# Design review: an antibody Fv against a Pseudomonadales thiol-disulfide isomerase or thioredoxin

The target is a thiol-disulfide isomerase or thioredoxin from Pseudomonadales: MLNIWATWCLPCREEMPTLDSLQAQLGGEQFEVVALSVDHAGISVVEKFYRKTGIQHLRQYIDPSTLATSTLGIEGVPTTLLIDHNGREIGRLVGAAEWDSPAMMDLMTRAIDGIRN

The starting Fv, with heavy (H:) and light (L:) chains each numbered sequentially: VH: QVQLVQSGAEVKKPGSSVKVSCKASGGIIEFLLISWVRQAPGQGLEWMGWIMADNGKTNYAQKFQGRVIITADESSNTAYMELNSLKSEDTAVYYCAKIRHLYRLGDGKPHDMYMAIWGQGTMVTVSS VL: DIVLTQTPLSLPVSLGDQASISCRSSQSLLQSNGNNALHWYLQKPGQSPKLLIYKASNRASGVPDRFSGSGSGTDFTLKISRVEAEDLGVYFCSQMSYDQPSTFGAGTKLELK

Here is the predicted structure of the unmutated complex.
């Protein structure tokens, strides 16, 4: 799962704890939540946000060049993509979500099971 | 899921001020974009302004510029709307609402904005 | 400011009727990303307004599929395929963007004949 966000993005900040929870519950060799920041100010602002909000399970990723967002056709944040083991986009959600909800957990579990096949 | 709970009804005299509160429940006020809208009895909806609660940036409708002050307080998890120099035509129900939005990557500004979650409303009556 | 003109202002109906409400904007609401900045709210008697349709055609969560929104640019329509008693109230169209004051239409009261 690839989440495109920024530390200055209010709905991104609102959903980040639910992404951390999703990573804690489903993260492993088959599944990772990649929260990719587009902050121009560098990795230090991401580190400060993680510390302030208590993010424990998400790794810190940054792409200040915005090359990934241009290549993927992303116009706004937050935007989340579901990507398979071959790097193919198999789903996209524009806007914030409650990523650790029962419905979302079930959807992600089914997607993981589909990768194993 | 965020819920917005507003303060109770108020009766005010002309020339006074009113301060209506809007408390966030199940969310953090600093992560929200809060709008204020009023409705006079039997009338339509009228947008007053919004606040970005994290930095205190506001935008007011021109009609209310100079009379309205919208604020947010992190310690109480509450947004406020203060309307000064009250007149009888300010008698209305005042609503707060959470604006759902995205940020456009090209300019870092909110877009795709709409009022997704509304408070219950606060009746303000201005009479002598 | 952007003026939204709703027609009709009052819409008397019988239960089971189809209803149609128009909203016309003084300026185009079509954004560069292809989304229209036009939204519909329903206010039932004694209640707060609630989001019904966002970005011209998207139903909010929990909104029945008998509600549909259409239109682009300056002309927008809200349709109810079969009016139920719970649909009675006042319908407002609204526009909102970062760089413009938000505005509402005058409202359309959907009421029983």
């Amino acid at each position: 799962m690839l989440n495109i966000w920024a530390t200055w993005c209010l709905p991104c900040r609102e959903e980040m704890p639910t992404l951390d929870s999703l990573q804690a519950q489903l993260g492993g060799e088959q599944f990772e939540v990649v929260a990719l920041s587009v902050d121009h100010a560098g990795i230090s602002v991401v580190e400060k946000f993680y510390r302030k909000t208590g993010i424990q399970h998400l790794r810190q990723y940054i792409d200040p060049s915005t090359l990934a967002t241009s290549t993927l056709g992303i116009e706004g944040v937050p935007t989340t993509l579901l990507i398979d083991h071959n790097g193919r986009e198999i789903g996209r959600l524009v806007g914030a979500a409650e990523w650790d909800s029962p419905a979302m957990m079930d959807l992600m579990t089914r997607a993981i099971d589909g990768i194993r096949n | 899921q965020v819920q917005l709970v507003q303060s109770g009804a108020e009766v005010k005299k002309p020339g006074s001020s009113v301060k209506v509160s809007c408390k966030a429940s199940g969310g953090i006020i600093e992560f929200l974009l809060i709008s204020w809208v009023r409705q006079a009895p039997g009338q339509g909806l009228e947008w007053m302004g919004w606040i970005m609660a994290d930095n205190g940036k506001t935008n007011y409708a021109q009609k209310f510029q100079g009379r309205v002050i919208i604020t947010a307080d992190e310690s109480s998890n509450t947004a406020y709307m203060e309307l000064n120099s009250l007149k009888s035509e300010d008698t209305a129900v005042y609503y707060c609402a959470k604006i759902r939005h995205l940020y456009r990557l090209g300019d870092g500004k909110p877009h795709d904005m709409y009022m997704a979650i509304w408070g219950q409303g606060t009746m303000v009556t201005v009479s002598s | 400011d952007i003026v939204l003109t709703q027609t009709p202002l009052s819409l008397p109906v019988s239960l089971g009727d189809q209803a149609s409400i128009s909203c016309r904007s003084s300026q185009s609401l079509l954004q560069s990303n292809g989304n229209n900045a036009l939204h519909w709210y329903l206010q039932k008697p004694g209640q707060s307004p609630k989001l019904l349709i966002y970005k011209a055609s998207n139903r909010a969560s929990g909104v029945p599929d008998r509600f549909s929104g259409s239109g682009s640019g300056t002309d927008f329509t809200l349709k109810i395929s079969r009016v139920e008693a719970e649909d009675l109230g006042v319908y407002f169209c609204s526009q909102m963007s970062y760089d413009q004051p938000s505005t509402f239409g005058a409202g359309t009261k959907l009421e029983l004949k």

Every structure and every effect on binding described here is computed, not measured.

## Design 1: H:Tyr103

H:p.Tyr103Ser removes a CDR-H3 ring that rests against target Trp8, Cys9, Leu10 and Pro11. Predicted affinity rises, and this design becomes the current lead. Serine keeps only the Cys9 contact and the backbone-to-backbone hydrogen bond with target Val77. The ring may fit poorly despite touching more.

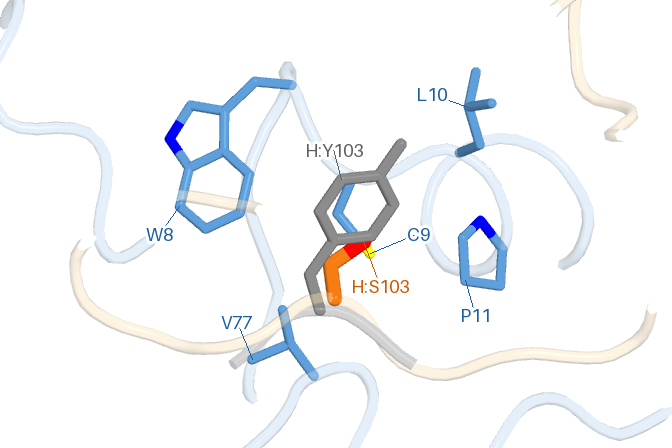
H:p.Tyr103Ser, with the old side chain gray, the new one orange, and target Trp8, Cys9, Leu10, Pro11 and Val77 blue. These views use one predicted model apiece and draw its polar contacts as dashes; some don't hold up in repeat predictions, and the text doesn't count them.

## Design 2: H:Leu32, H:Asp54, H:Leu105

H:p.Leu32His alters a contact with target Glu14, H:p.Asp54Asn neutralizes the salt-bridge partner of Arg13, and H:p.Leu105Phe enlarges a residue against Thr69, Ile74, Glu75 and Val77. Predicted binding is far weaker. No reliable pose emerges, so the lost charge is only one suspect.

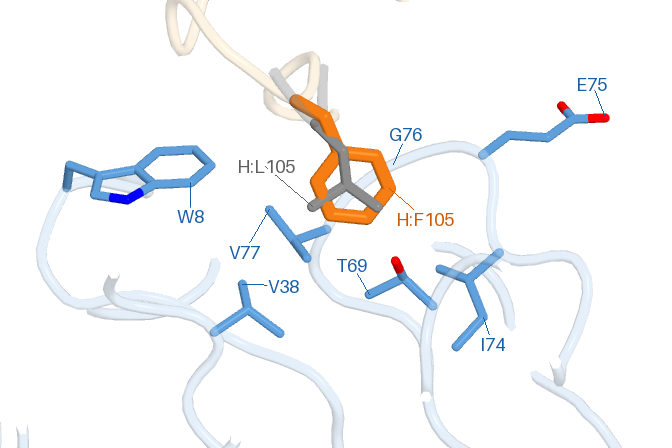
H:p.Leu105Phe with target Trp8, Val38, Thr69 and Ile74 through Val77.

## Design 3: H:Ile28

H:p.Ile28Arg puts a charge at a CDR-H1 position with no stable target contact. The change is expected to help and is kept. Arginine finds no steady partner either, and H:Glu30 loses salt bridges to target Arg13 and Lys52, so the contacts do not explain the gain.

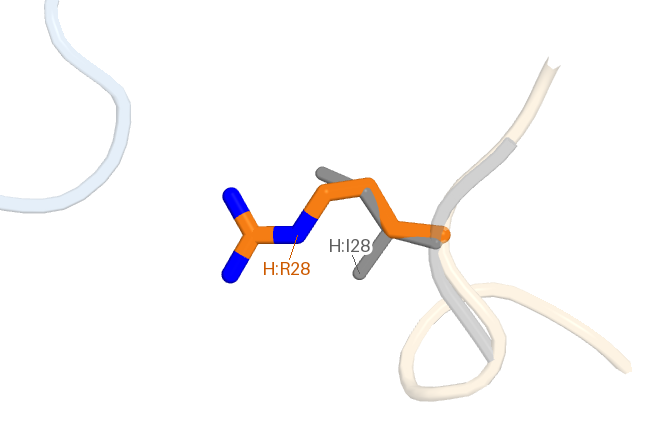
H:p.Ile28Arg, with no target residue near enough to draw.

## Design 4: H:Leu32

H:p.Leu32Ile moves the branch point of a side chain lying against target Glu14. Predicted affinity is about the same, and the current lead stands. Isoleucine only grazes Glu14, and H:His101 loses target Leu10, suggesting some tolerance at both contacts.

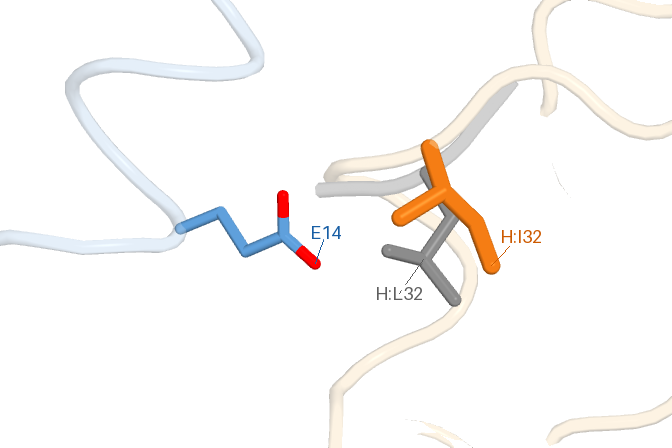
H:p.Leu32Ile beside target Glu14.

## Design 5: H:Arg100, H:Ser103, H:Arg104

H:p.Arg100Lys replaces a hydrogen-bond donor to the target's Ala96 backbone, H:p.Ser103Asn a contact with Trp8 and Cys9, and H:p.Arg104Ile a residue brushing Trp8 and Glu75. Predicted affinity falls sharply. H:Asn103 retains serine's contacts and H:Ile104 stays peripheral, but H:Lys100 scarcely reaches Ala96. Losing that hydrogen bond may contribute, though it is not tested alone.

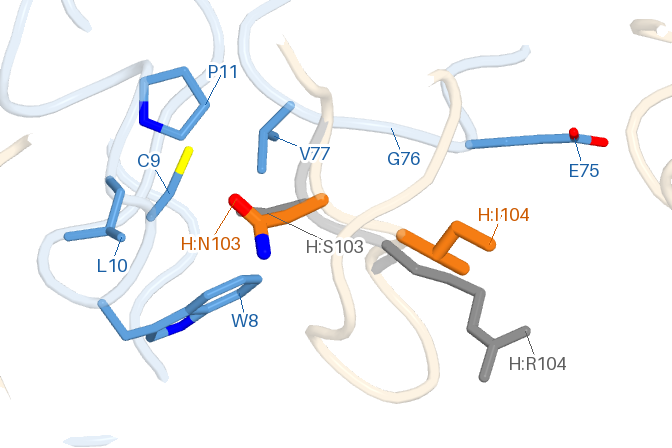
H:p.Ser103Asn and H:p.Arg104Ile with target Trp8 through Pro11 and Glu75 through Val77.

## Design 6: H:Arg100, H:Ser103, H:Arg104, L:Asn33

H:p.Arg100Gly, H:p.Ser103Thr and H:p.Arg104Tyr revisit the same three contacts, while L:p.Asn33Ala trims a residue grazing target Glu75. The set is expected to hurt badly, and the complex cannot be modelled with confidence. Glycine has no side chain to bond with target Ala96 and may also loosen the loop.

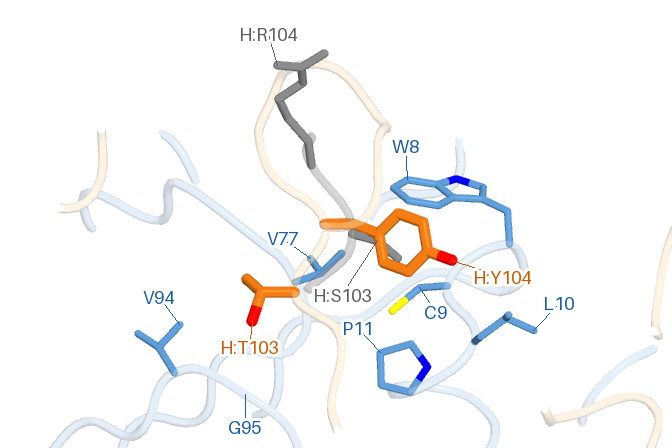
H:p.Arg104Tyr and H:p.Ser103Thr with target Trp8 through Pro11, Val77, Val94 and Gly95.

## Design 7: H:Glu30, H:Ser103, H:Leu105

H:p.Glu30Arg reverses a charge just touching target Leu10, H:p.Ser103Asp adds one beside Trp8 and Cys9, and H:p.Leu105Ser shrinks the residue against Ile74 and Val77. Predicted binding is much weaker, with no dependable pose. Polar groups plausibly suit these largely nonpolar patches poorly.

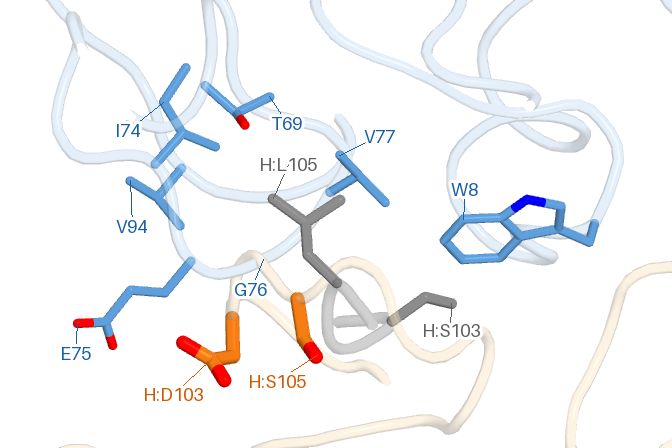
H:p.Ser103Asp and H:p.Leu105Ser laid onto the earlier pose, with target Trp8, Thr69, Ile74 through Val77 and Val94.

## Design 8: H:Ser103

H:p.Ser103Leu enlarges the residue against target Trp8 and Cys9. Predicted affinity falls. Leucine keeps those contacts and the Val77 hydrogen bond, while H:Leu105 gains target Gly76 and H:His101 loses Leu10. Its bulk seems to shift the loop without finding new partners of its own.

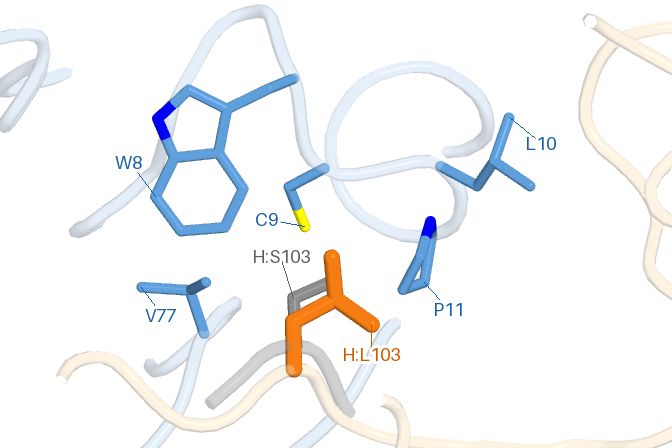
H:p.Ser103Leu with target Trp8 through Pro11 and Val77.

## Design 9: H:Leu32, H:Ser103, L:Asn33

H:p.Ser103Leu returns beside target Trp8 and Cys9, joined by H:p.Leu32Tyr at the Glu14 contact and L:p.Asn33Tyr at the edge of Glu75. Predicted affinity falls steeply, and the pose is uncertain. The drop exceeds that of leucine alone, suggesting that one or both tyrosines add a penalty.

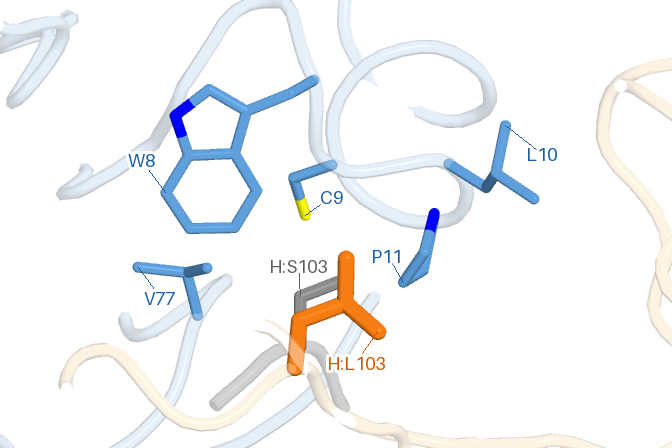
H:p.Ser103Leu in this combination, with target Trp8 through Pro11 and Val77.

## Design 10: H:Ala53, H:Gly106, H:Gly108

H:p.Ala53Gly and H:p.Gly106Lys alter residues without lasting target contacts, and H:p.Gly108Arg one that skims target Trp8. Predicted binding is stronger, and all three changes enter the current lead. H:Arg108 and H:Leu105 now both lie against Trp8. Arginine pairs well with aromatic rings, a plausible benefit that cannot be separated from the other two changes.

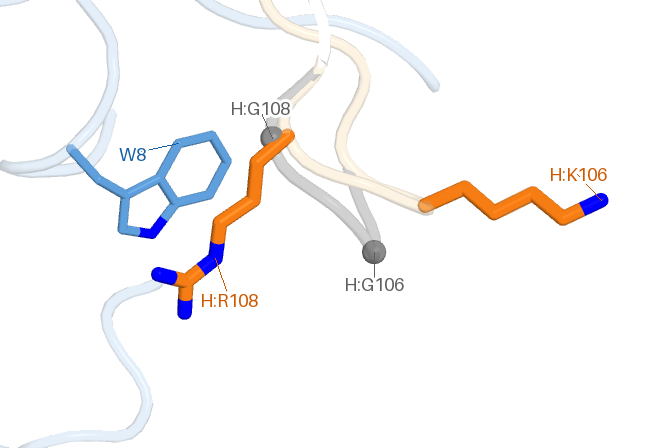
H:p.Gly108Arg and H:p.Gly106Lys with target Trp8.

## Design 11: H:Phe31, H:Arg100, H:His101, H:Leu102

H:p.Phe31Met acts at target Arg13 and Glu14, H:p.Arg100Tyr at Ala96, H:p.His101Trp at Leu10 and Pro11, and H:p.Leu102Trp at Val94. Predicted affinity holds roughly level, so none is adopted. All four positions keep their partners. H:Tyr100 bonds to the target backbone at both Val94 and Ala96, and H:Trp102 adds Glu75 and Gly76, but H:Ser103 loses Cys9. Gains and losses may cancel.

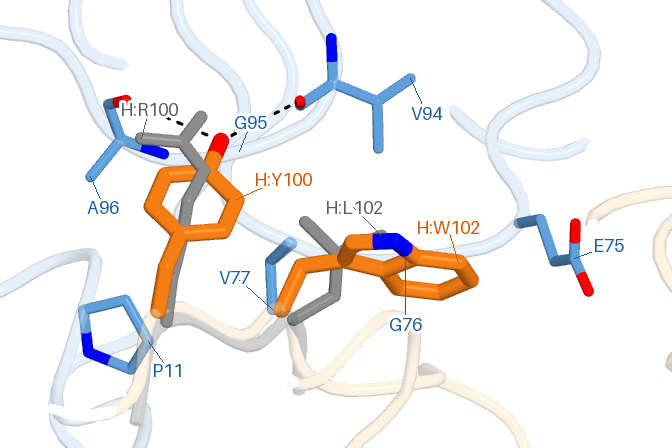
H:p.Leu102Trp and H:p.Arg100Tyr with target Pro11, Glu75 through Val77 and Val94 through Ala96.

## Design 12: L:Gln31

L:p.Gln31Asn shortens a CDR-L1 amide with no stable target contact. Predicted binding is essentially unchanged, and glutamine stays. Asparagine is equally unengaged, which probably explains the result.

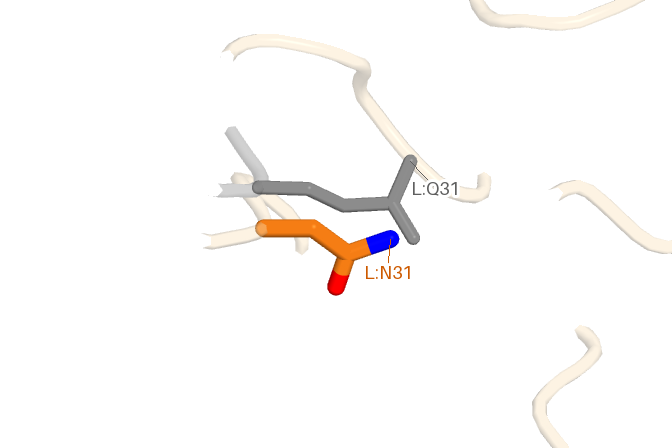
L:p.Gln31Asn, with no target residue within drawing range.

## Design 13: H:Glu30, H:Leu102, H:Ser103

H:p.Glu30Ala trims a residue grazing target Leu10, H:p.Leu102Lys charges the Val94 contact, and H:p.Ser103Tyr restores the ring beside Trp8 and Cys9. Together they are expected to hurt. Tyrosine regains target Leu10 and Pro11, lysine stays on Val94, and H:Leu32 loses Glu14. This agrees with design 1, although a charge beside valine may also cost something.

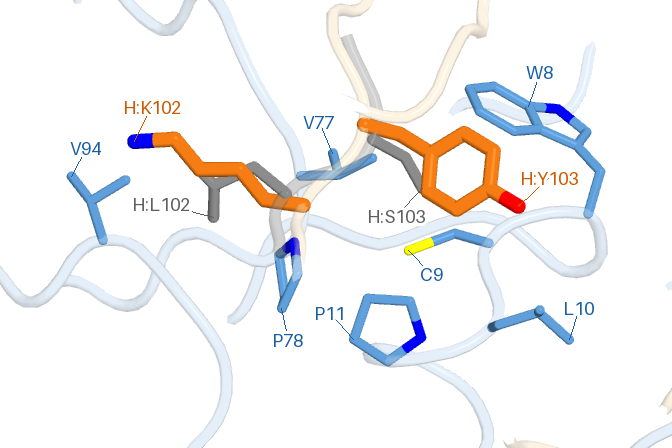
H:p.Ser103Tyr and H:p.Leu102Lys with target Trp8 through Pro11, Val77, Pro78 and Val94.

## Design 14: H:Ile29, H:Ser103, H:Arg104, H:His111

H:p.Ser103Ile alters the contact with target Trp8 and Cys9, H:p.Arg104Ser shortens a residue brushing Trp8, Glu75 and Gly76, and H:p.Ile29Leu and H:p.His111Tyr replace residues without steady partners. Predicted affinity rises, making this the current lead.

H:Ile103 adds target Pro11 and Val77 to its packing, H:Tyr111 meets Gly76, and H:Phe31 reaches Thr53. H:Glu30 recovers both salt bridges, while H:Leu105 leaves Trp8. Isoleucine branches nearer the backbone than leucine and may fit better here, but the four changes share the credit.

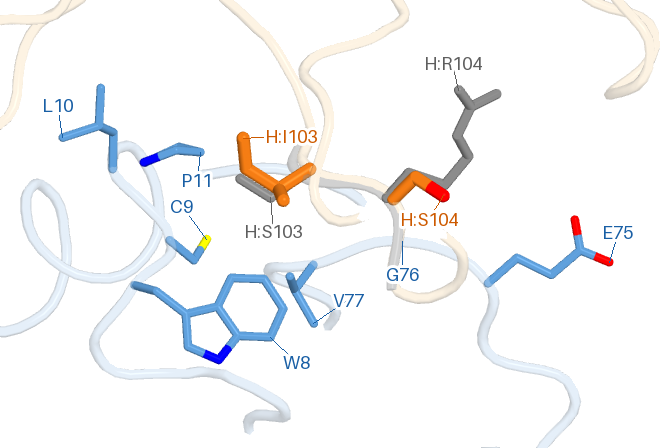
H:p.Ser103Ile and H:p.Arg104Ser with target Trp8 through Pro11 and Glu75 through Val77.

## Design 15: H:Leu102, H:Arg108, H:Tyr111

H:p.Leu102Asn, H:p.Arg108Ala and H:p.Tyr111Arg replace residues against target Val94, Trp8 and Gly76, respectively. Predicted binding is weaker. Asparagine still meets Val94, but alanine hardly reaches Trp8, arginine has no stable partner, and H:Phe31 loses target Thr53. Thinner packing is a likely cause.

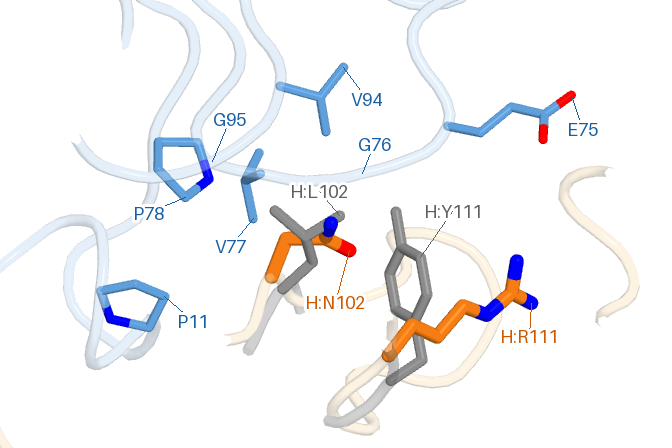
H:p.Leu102Asn and H:p.Tyr111Arg with target Pro11, Glu75 through Pro78, Val94 and Gly95.

## Design 16: H:Arg28, H:Leu102, H:Ser104, H:Leu105

H:p.Arg28Thr replaces a residue now skimming target Lys52 and Thr53. H:p.Leu102Phe, H:p.Ser104Tyr and H:p.Leu105Phe introduce rings at Val94, at the fringe of Glu75, and against Ile74 and Val77. Predicted affinity falls. Both phenylalanines touch more of the target and H:Tyr104 settles on Glu75, but H:Thr28 has no steady contact and H:Tyr111 loses Gly76. The rings may crowd the loop.

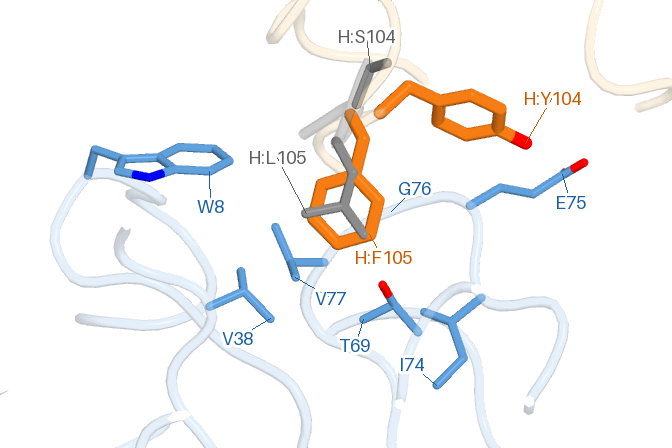
H:p.Leu105Phe and H:p.Ser104Tyr with target Trp8, Val38, Thr69 and Ile74 through Val77.

## What the predictions favor

Design 14 is the best overall, building on designs 1, 3 and 10, with predicted binding far stronger than at the start: VH: QVQLVQSGAEVKKPGSSVKVSCKASGGRLEFLLISWVRQAPGQGLEWMGWIMGDNGKTNYAQKFQGRVIITADESSNTAYMELNSLKSEDTAVYYCAKIRHLISLKDRKPYDMYMAIWGQGTMVTVSS VL: DIVLTQTPLSLPVSLGDQASISCRSSQSLLQSNGNNALHWYLQKPGQSPKLLIYKASNRASGVPDRFSGSGSGTDFTLKISRVEAEDLGVYFCSQMSYDQPSTFGAGTKLELK

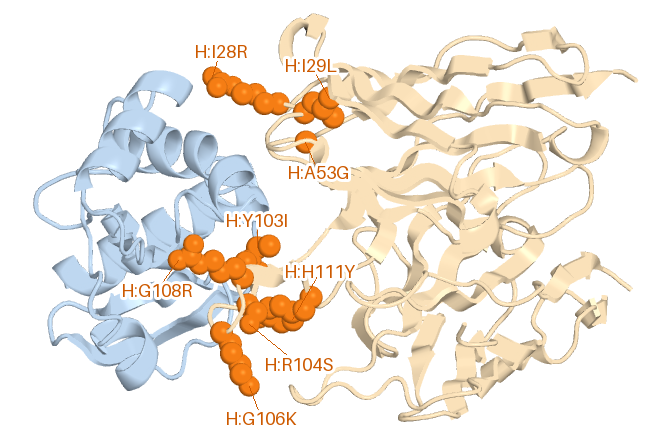
The final complex, with the target pale blue, the binder pale orange, and side chains that differ from the start as orange spheres.

The predictions favor an interface centered on CDR-H3, with backbone hydrogen bonds joining H:103 to target Val77 and H:105 to target Glu75. Shape appears to matter at H:103: serine outperforms tyrosine and leucine, while isoleucine belongs to the best combination. That combination keeps nonpolar H:Leu102 on target Val94 and H:Leu105 on Ile74 and Val77, with H:Arg108 on Trp8 and H:Tyr111 on Gly76. H:100 seems to need a donor that reaches the target's Ala96 backbone, as arginine and tyrosine do.

Along the target's helices, the favored model pairs charges: H:Asp54 with Arg13, H:Glu30 with Arg13 and Lys52, and H:Lys98 with Glu14. H:Phe31, H:Met52 and H:His101 supply the surrounding packing.

The predictions discourage sets of changes that neutralize H:Asp54, make H:102 or H:105 polar, or fill H:102, H:104 and H:105 with rings at once, though none of these changes is tested singly. Touching more of the target does not by itself raise predicted affinity.